# Editing a minibinder against an orphan protein from Gammaproteobacteria

The target is an orphan protein from Gammaproteobacteria.

Target sequence: MNNYRVLFEFERPWFVSDLTTSKVSADGDLKLWFQVEYNDACKSIEIEGLDDLDLVSNLLQSEKVIISEELNTQRDFGTIRVECWVNGSYSEFWCSKAEL

Starting binder sequence: GPYILIELKKSADVVQAIVFVLKDGEYTPFIFDLDPDDTEVELTEEMLNIVGLKAGDKVIVRVDLFDANGKNKSRFANTATVQN

Computed backbone of the complex, before any changes:
């Protein structure tokens, strides 16, 4: 049985208020930082190791996001699972690293 | 007949996709051999009948992509709608 540890999550009324993408090199992975806010509260996370711009569009449109680490396993493409719900549709992306 | 098209975001060295269809808490696998220029795979009516899906149904599909050495190059999942 695979276990997951939730690192970051949000759902409405929290929304993505800021999002930045960058590359560490021309052939490097995307680095993605974003912030969510609700009222006077905000929180942010950085993730990397996925070159898929659909993740960016899904994060910006999501009503719910869960970012978790799959425990007790190794994967060449990473152990960070990003789950997004946009208008009831689910999407799942896998990344190599997440930092709060 | 009913079908689902699944777009593959892959490099040319990917030779196999395993598509898992989640129905009633269980994943059913379907295996596809790929050419370097393939950008999609199709769940055919026969495959959808195996899992009990019909036009208009929504289902989560998970995709694992592999190179010729069996290395799992990537994974993703999406909600898909059975087309007609």

Every structure and binding outcome described here is a computational prediction rather than a measurement.

## The binder's strands and the loop at position 72

Q: Does I6V make the predicted binder–target association less stable?

A: No, it is predicted to become more stable, and I6V is carried forward as the running best. Position 6 lies in the binder's first strand, where neither isoleucine nor valine keeps contact with the target. Elsewhere, binder Arg62 loses its salt bridge to target Glu92, and binder Glu7 comes near the similarly charged target Asp54. These changes do not explain the gain.

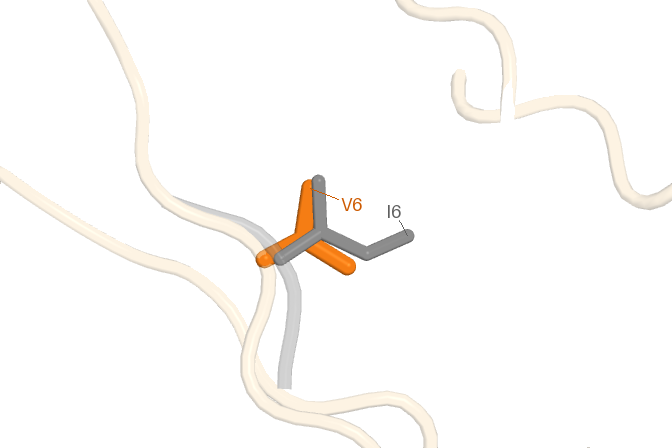
Close-up of I6V, with the old side chain gray and the new one orange; target residues, otherwise blue, are too distant to be drawn. Each close-up shows one of several predicted models, with close polar atoms joined by dashes; the discussion ignores those that don't recur across predictions.

Q: Relative to the running best, is the N72F variant predicted to be a tighter or a looser binder?

A: Far looser in the model. The binder's loop residue Asn72 rests against target Phe77. Phenylalanine keeps that contact and also reaches target Arg75, while binder Glu7 is no longer near target Asp54. Since neither change looks harmful, the loop may simply be unsuited to a bulky, nonpolar ring.

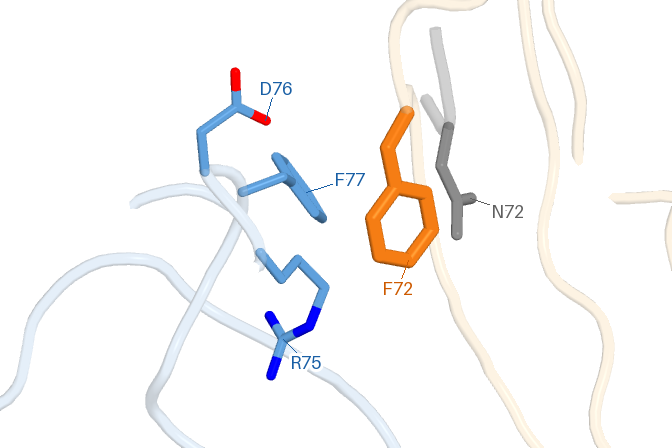
N72F beside target Arg75, Asp76 and Phe77.

Q: What's the binding verdict on T79V?

A: Unfavorable, with much weaker binding predicted. Thr79, in the binder's sixth strand, lies against target Ser89, pairs backbone to backbone with target Tyr90, and makes a further hydrogen bond to that residue's backbone. The variant has no reliable placement on the target. Valine has nearly the shape of threonine but lacks its hydroxyl, which suggests that this polar group matters.

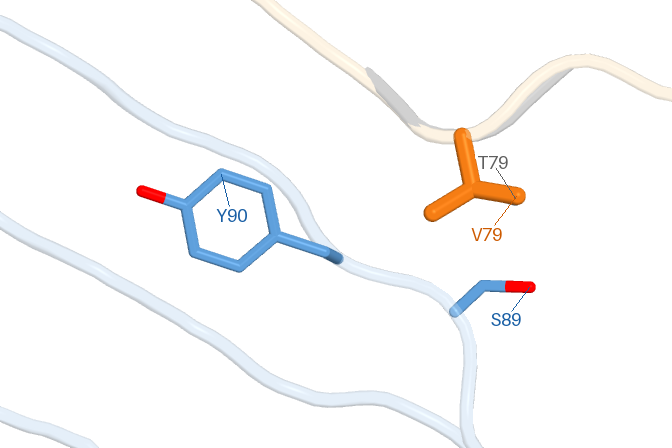
T79V overlaid on the earlier design's pose, with target Ser89 and Tyr90.

Q: What happens to binding in the I60V/N72T variant?

A: It is predicted to fall sharply. Valine in the binder's fifth strand still meets target Tyr90, as Ile60 does, and threonine in the loop still meets target Phe77. A shorter side chain may cover Tyr90 less well, or a branched one may strain the loop, but this round cannot separate the two edits.

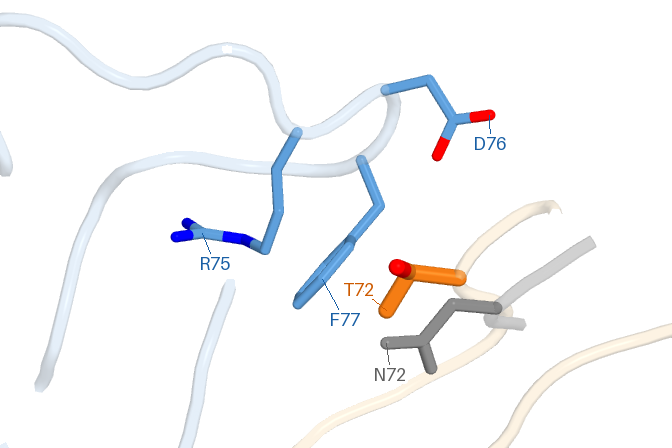
N72T with target Arg75, Asp76 and Phe77.

## Along the binder's sixth strand

Q: Does the I60F/R75K variant lose or gain affinity relative to the running best?

A: It loses a great deal of predicted affinity. In the running best, binder Ile60 sits against target Tyr90, and binder Arg75 lies against target Phe77 and Trp94. The variant cannot be placed with confidence, so its contacts are unknown. Phenylalanine may crowd Tyr90, or lysine may fit the aromatic rings less well than arginine's flat guanidinium group does.

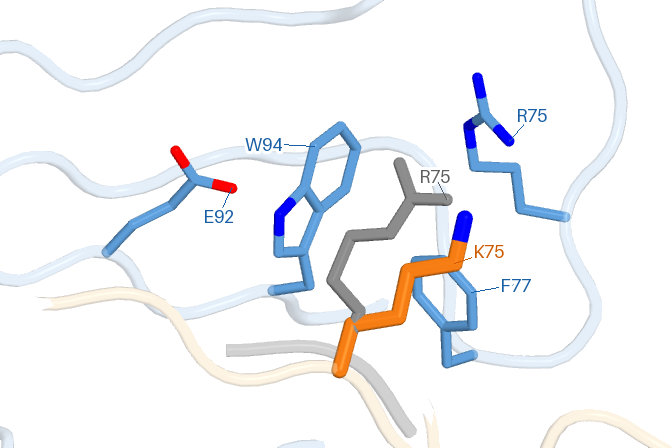
R75K overlaid on the earlier design's pose, with target Arg75, Phe77, Glu92 and Trp94.

Q: Which better describes the N78T variant: a stronger binder than the running best, or a weaker one?

A: A weaker one, by prediction. Binder Asn78 forms a hydrogen bond with target Ser91, whereas threonine only grazes target Tyr90 and Ser91. Its hydroxyl sits closer to the backbone than the amide does and probably cannot make the same bond. The salt bridge from binder Arg62 to target Glu92 returns, but evidently does not compensate.

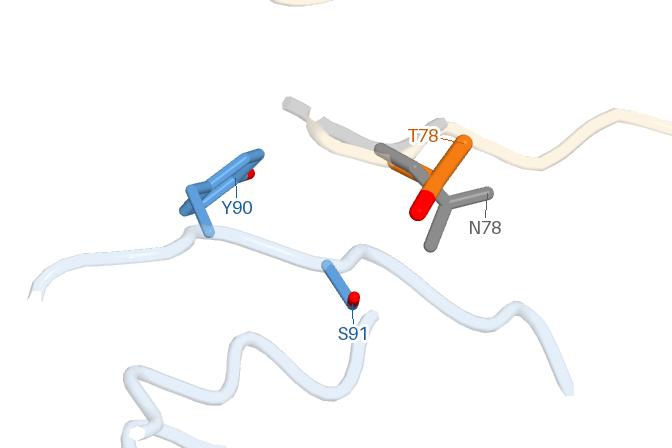
N78T beside target Tyr90 and Ser91.

Q: Does A77I make the binder–target association less stable?

A: Yes, the computed association is far less stable. Binder Ala77 nestles against target Glu92, and their backbones share a hydrogen bond. With isoleucine, no dependable bound arrangement emerges. Backbone pairing holds two strands close together, so there may be too little room for a large, branched side chain.

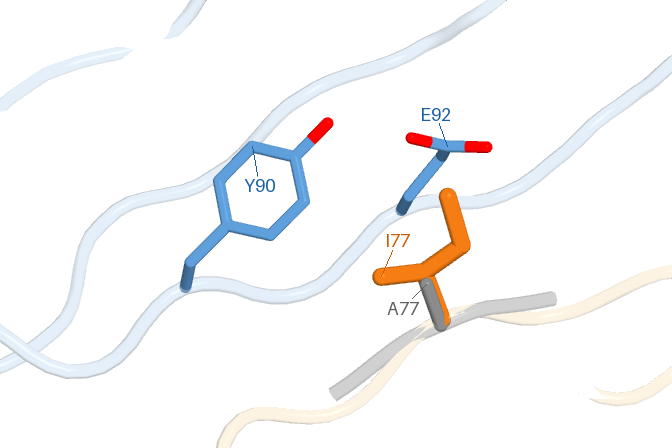
A77I overlaid on the earlier design's pose, with target Tyr90 and Glu92.

Q: Relative to the running best, is the S74T/R75N variant a tighter or a looser binder?

A: It is predicted to be much looser. Binder position 74 only brushes target Phe77, whether serine or threonine. Asparagine at binder position 75 keeps the Phe77 contact and avoids the like-charge pairing with target Arg75, but no longer reaches target Trp94. Meanwhile, binder Arg62 comes near target Arg75. Losing Trp94 is a plausible cause, though neither edit is tested alone.

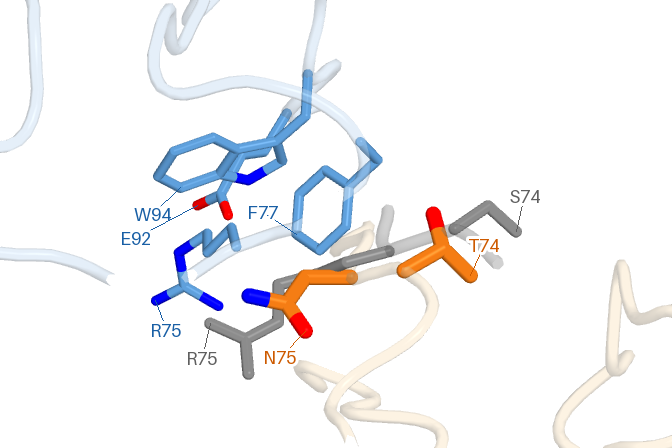
S74T/R75N with target Arg75, Phe77, Glu92 and Trp94.

Q: What's the binding verdict on R75L/N78R?

A: Unfavorable: predicted binding is far weaker, and the variant's position on the target is uncertain. The edits replace both the binder arginine that covers target Phe77 and Trp94 and the asparagine that bonds to target Ser91. Leucine may lack the reach for the first role, and arginine may be too long for the second. Either could account for the drop.

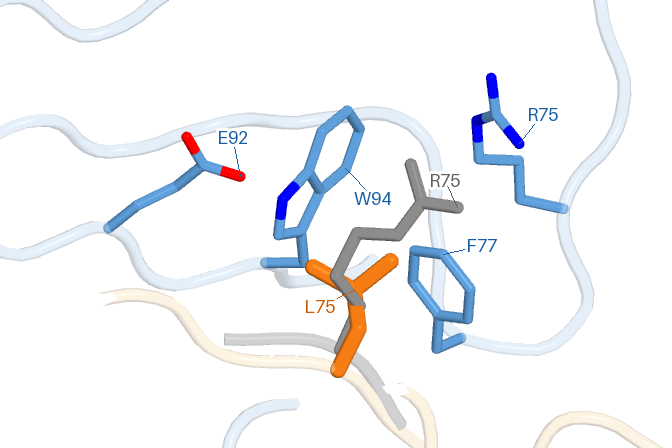
R75L overlaid on the earlier design's pose, with target Arg75, Phe77, Glu92 and Trp94.

## The binder's loops and neighboring strand positions

Q: What happens to binding in the K71Y/F76M variant?

A: It is expected to stay about the same, and the edits are not kept. Tyrosine in the binder's loop leans on target Asp76, as Lys71 does. At binder position 76, phenylalanine skims target Glu92, and methionine skims both that residue and target Asp52. The similar result fits an interface that neither gains nor loses a substantial contact.

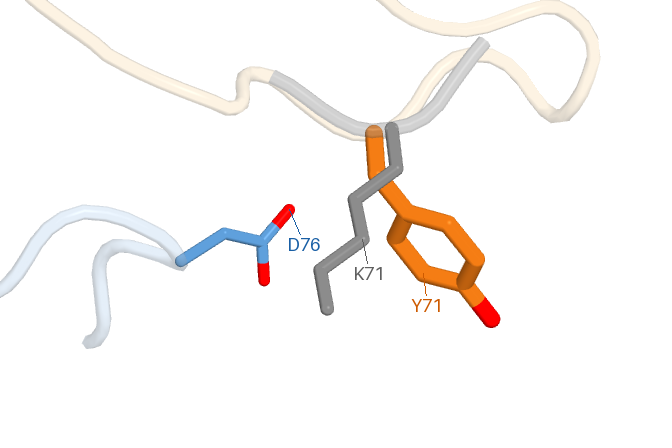
K71Y beside target Asp76.

Q: Does the N72F/K73S variant lose or gain affinity against the running best?

A: Its predicted affinity drops steeply. Binder Asn72 normally rests on target Phe77, which binder Lys73 in the sixth strand touches only lightly. The variant gives no trustworthy pose from which to read new contacts. N72F alone already produces a large loss, so it could be sufficient here, and K73S does not rescue it.

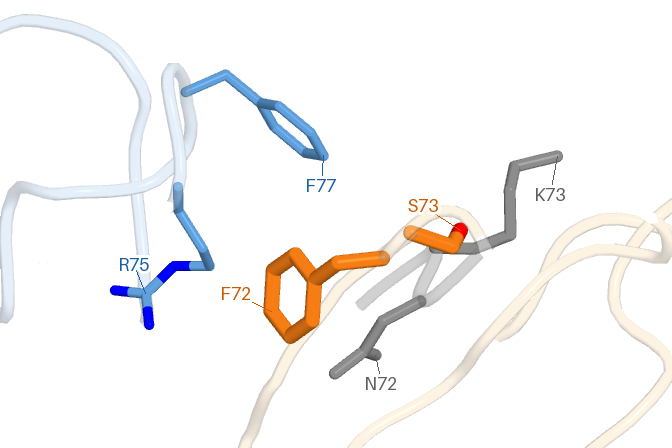
N72F/K73S with target Arg75 and Phe77.

Q: Is the N72V variant better described as a stronger binder than the running best, or a weaker one?

A: A much weaker one in the prediction. Valine gives up asparagine's contact with target Phe77 and settles against target Arg75 instead. Both a small and a large hydrophobic side chain thus fare poorly here, suggesting that the loop needs something about asparagine's polarity or shape.

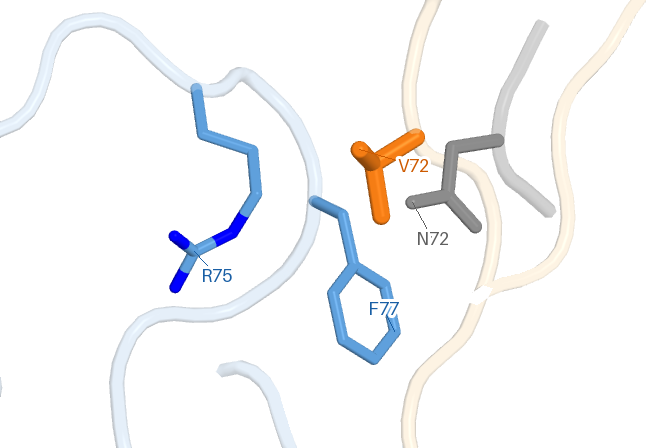
N72V beside target Arg75 and Phe77.

Q: Does K9Y/F76M make the binder–target association less stable?

A: Yes, the modelled association is less stable. The binder's loop residue Lys9 forms a salt bridge with target Asp54, while the uncharged tyrosine finds no lasting contact. Binder Met76 again only skims target Asp52 and Glu92. Because F76M also appears in the neutral K71Y/F76M round, the lost salt bridge is the likelier cause, although K9Y is not isolated.

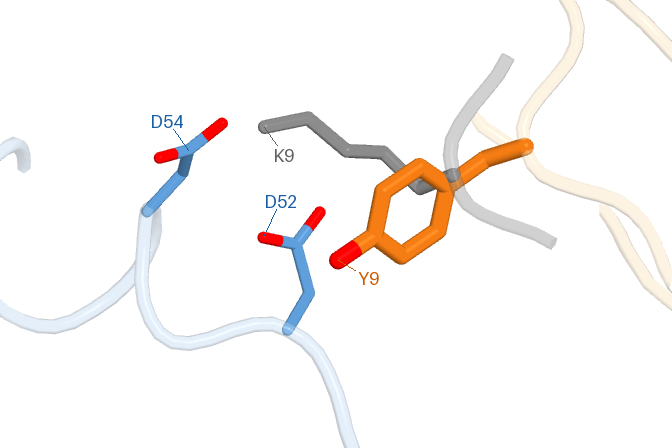
K9Y with target Asp52 and Asp54.

## The paired strands and the patch around target Asp76 and Phe77

Q: Compared with the running best, is the A77S variant a tighter or a looser binder?

A: Far looser, as modelled. Alanine's backbone bond and packing with target Glu92 give way to a hydrogen bond from serine to the backbone of target Trp94, and the binder shifts. Binder Tyr27, Arg62 and Asn72 pick up contacts with target Glu92, Trp94 and Arg75, respectively, but binder Lys9 loses target Asp54 and binder Ile60 loses target Tyr90. Together with A77I, this suggests that the position needs a side chain that is both small and nonpolar.

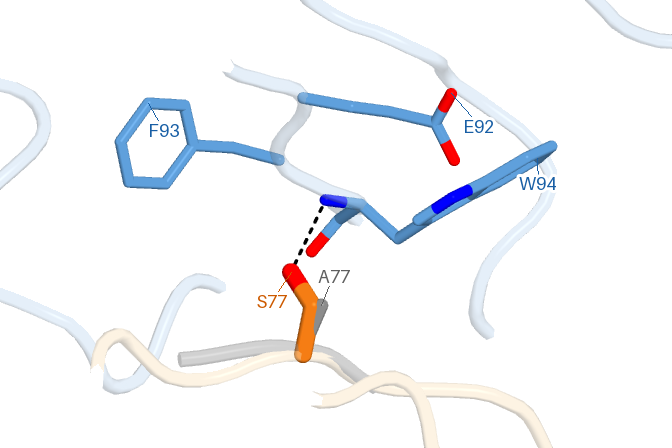
A77S with the old binder overlaid on the new pose, showing target Glu92, Phe93 and Trp94.

Q: What's the binding verdict on R62Q/K71R?

A: Favorable, with stronger binding predicted, so both edits join I6V in the running best. Where binder Lys71 simply leans on target Asp76, arginine forms a salt bridge, an interaction well suited to its guanidinium group. In the binder's fifth strand, Arg62 has no persistent target contact, and glutamine just grazes target Glu92. The new salt bridge is an appealing explanation, but the gain belongs to the pair.

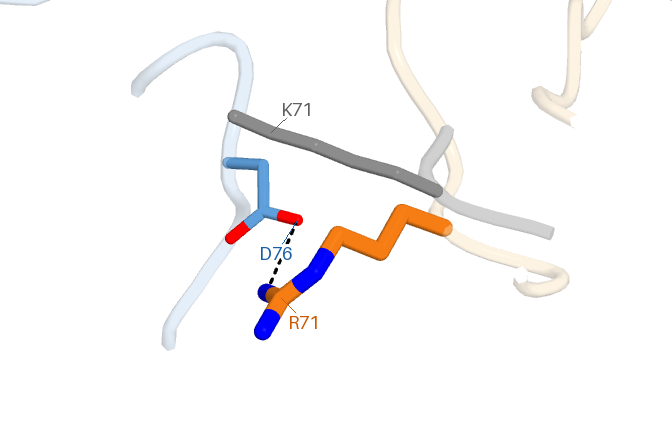
K71R beside target Asp76.

Q: What happens to binding in the T79D variant?

A: It is expected to go down by a large margin. Aspartate preserves threonine's hydrogen bonding to the backbone of target Tyr90, but its packing moves from target Ser89 to Tyr90. A charge held so near the paired strands may be costly to strip of water. Alongside T79V, this implies that a small, neutral hydroxyl side chain suits the site.

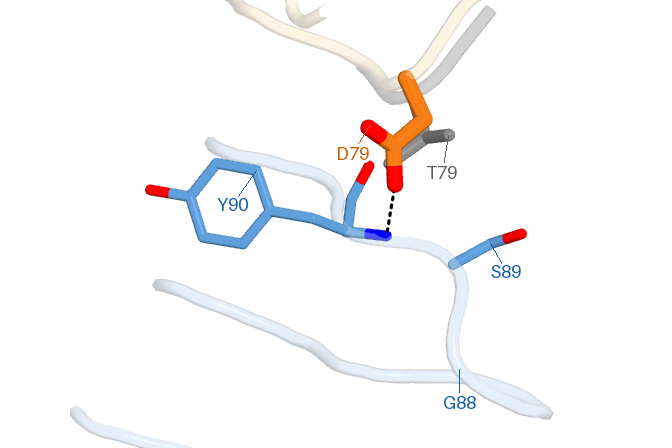
T79D with target Gly88, Ser89 and Tyr90.

Q: Does the N72Q variant lose or gain affinity relative to the running best?

A: Neither: predicted affinity is about equal, and the binder keeps Asn72. Glutamine rests against target Phe77 as asparagine does, carrying the same amide on a slightly longer chain. Given the results with phenylalanine and valine, and less directly threonine, the amide seems to matter more than its exact reach.

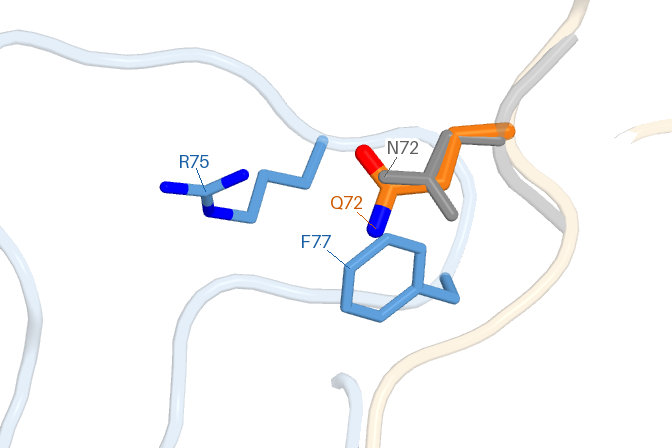
N72Q beside target Arg75 and Phe77.

Q: Which better describes the R71H/R75M variant: a stronger binder than the running best, or a weaker one?

A: A far weaker one by prediction, with no convincing placement on the target. Histidine is shorter than binder Arg71 and mostly uncharged, so it is unlikely to sustain the salt bridge with target Asp76. Methionine lacks the flat, charged group of binder Arg75, which lies against target Phe77 and Trp94. The two effects cannot be separated.

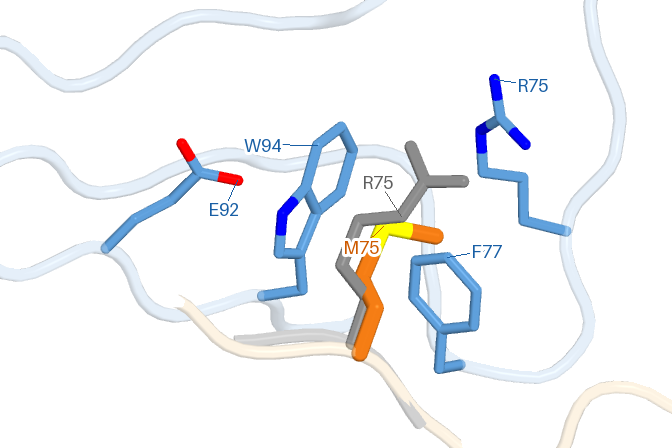
R75M overlaid on the earlier design's pose, with target Arg75, Phe77, Glu92 and Trp94.

## The whole interface

The best design overall carries I6V/R62Q/K71R. It is predicted to bind far better than the starting design, and its interface is modelled with confidence.

Final binder sequence: GPYILVELKKSADVVQAIVFVLKDGEYTPFIFDLDPDDTEVELTEEMLNIVGLKAGDKVIVQVDLFDANGRNKSRFANTATVQN

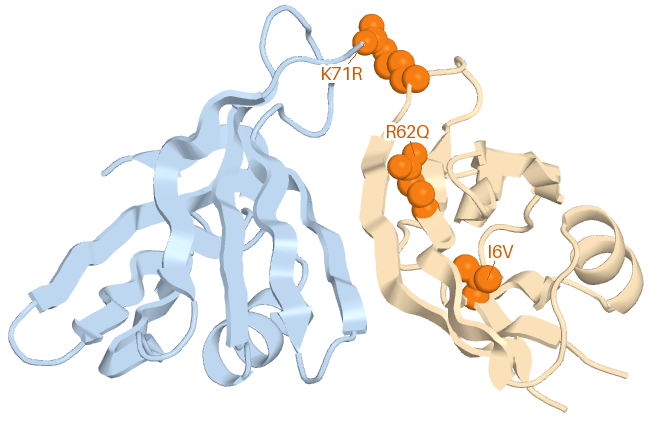
The final complex, with the target pale blue, the binder pale orange and the side chains changed by I6V/R62Q/K71R as orange spheres.

The predictions favor a binder strand that pairs with the target's backbone at Tyr90 and Glu92. Along that strand they prefer a tiny, nonpolar Ala77, an Asn78 amide that bonds to target Ser91, and a neutral, hydroxyl-bearing Thr79 against target Ser89. Binder Ile60 adds packing against target Tyr90, though its replacements are tested only in pairs.

At the target's aromatic patch, they favor asparagine or glutamine at binder position 72, against target Phe77. They also appear to favor binder Arg75 across target Phe77 and Trp94, despite the nearby target Arg75: every variant replacing it fares far worse, although each carries a second edit. Positive loop residues complement the target's acidic side chains, with binder Lys9 bridging to target Asp52 and Asp54, and binder Arg71, favored together with Gln62, bridging to target Asp76. Binder Val6 helps for reasons the contacts do not reveal.

The predictions argue against hydrophobic side chains at binder position 72, added bulk or a hydroxyl at 77, threonine at 78, and a nonpolar or acidic replacement at 79. They also suggest caution about giving up binder Lys9 or Arg75, or trading the backbone pairing for new contacts elsewhere.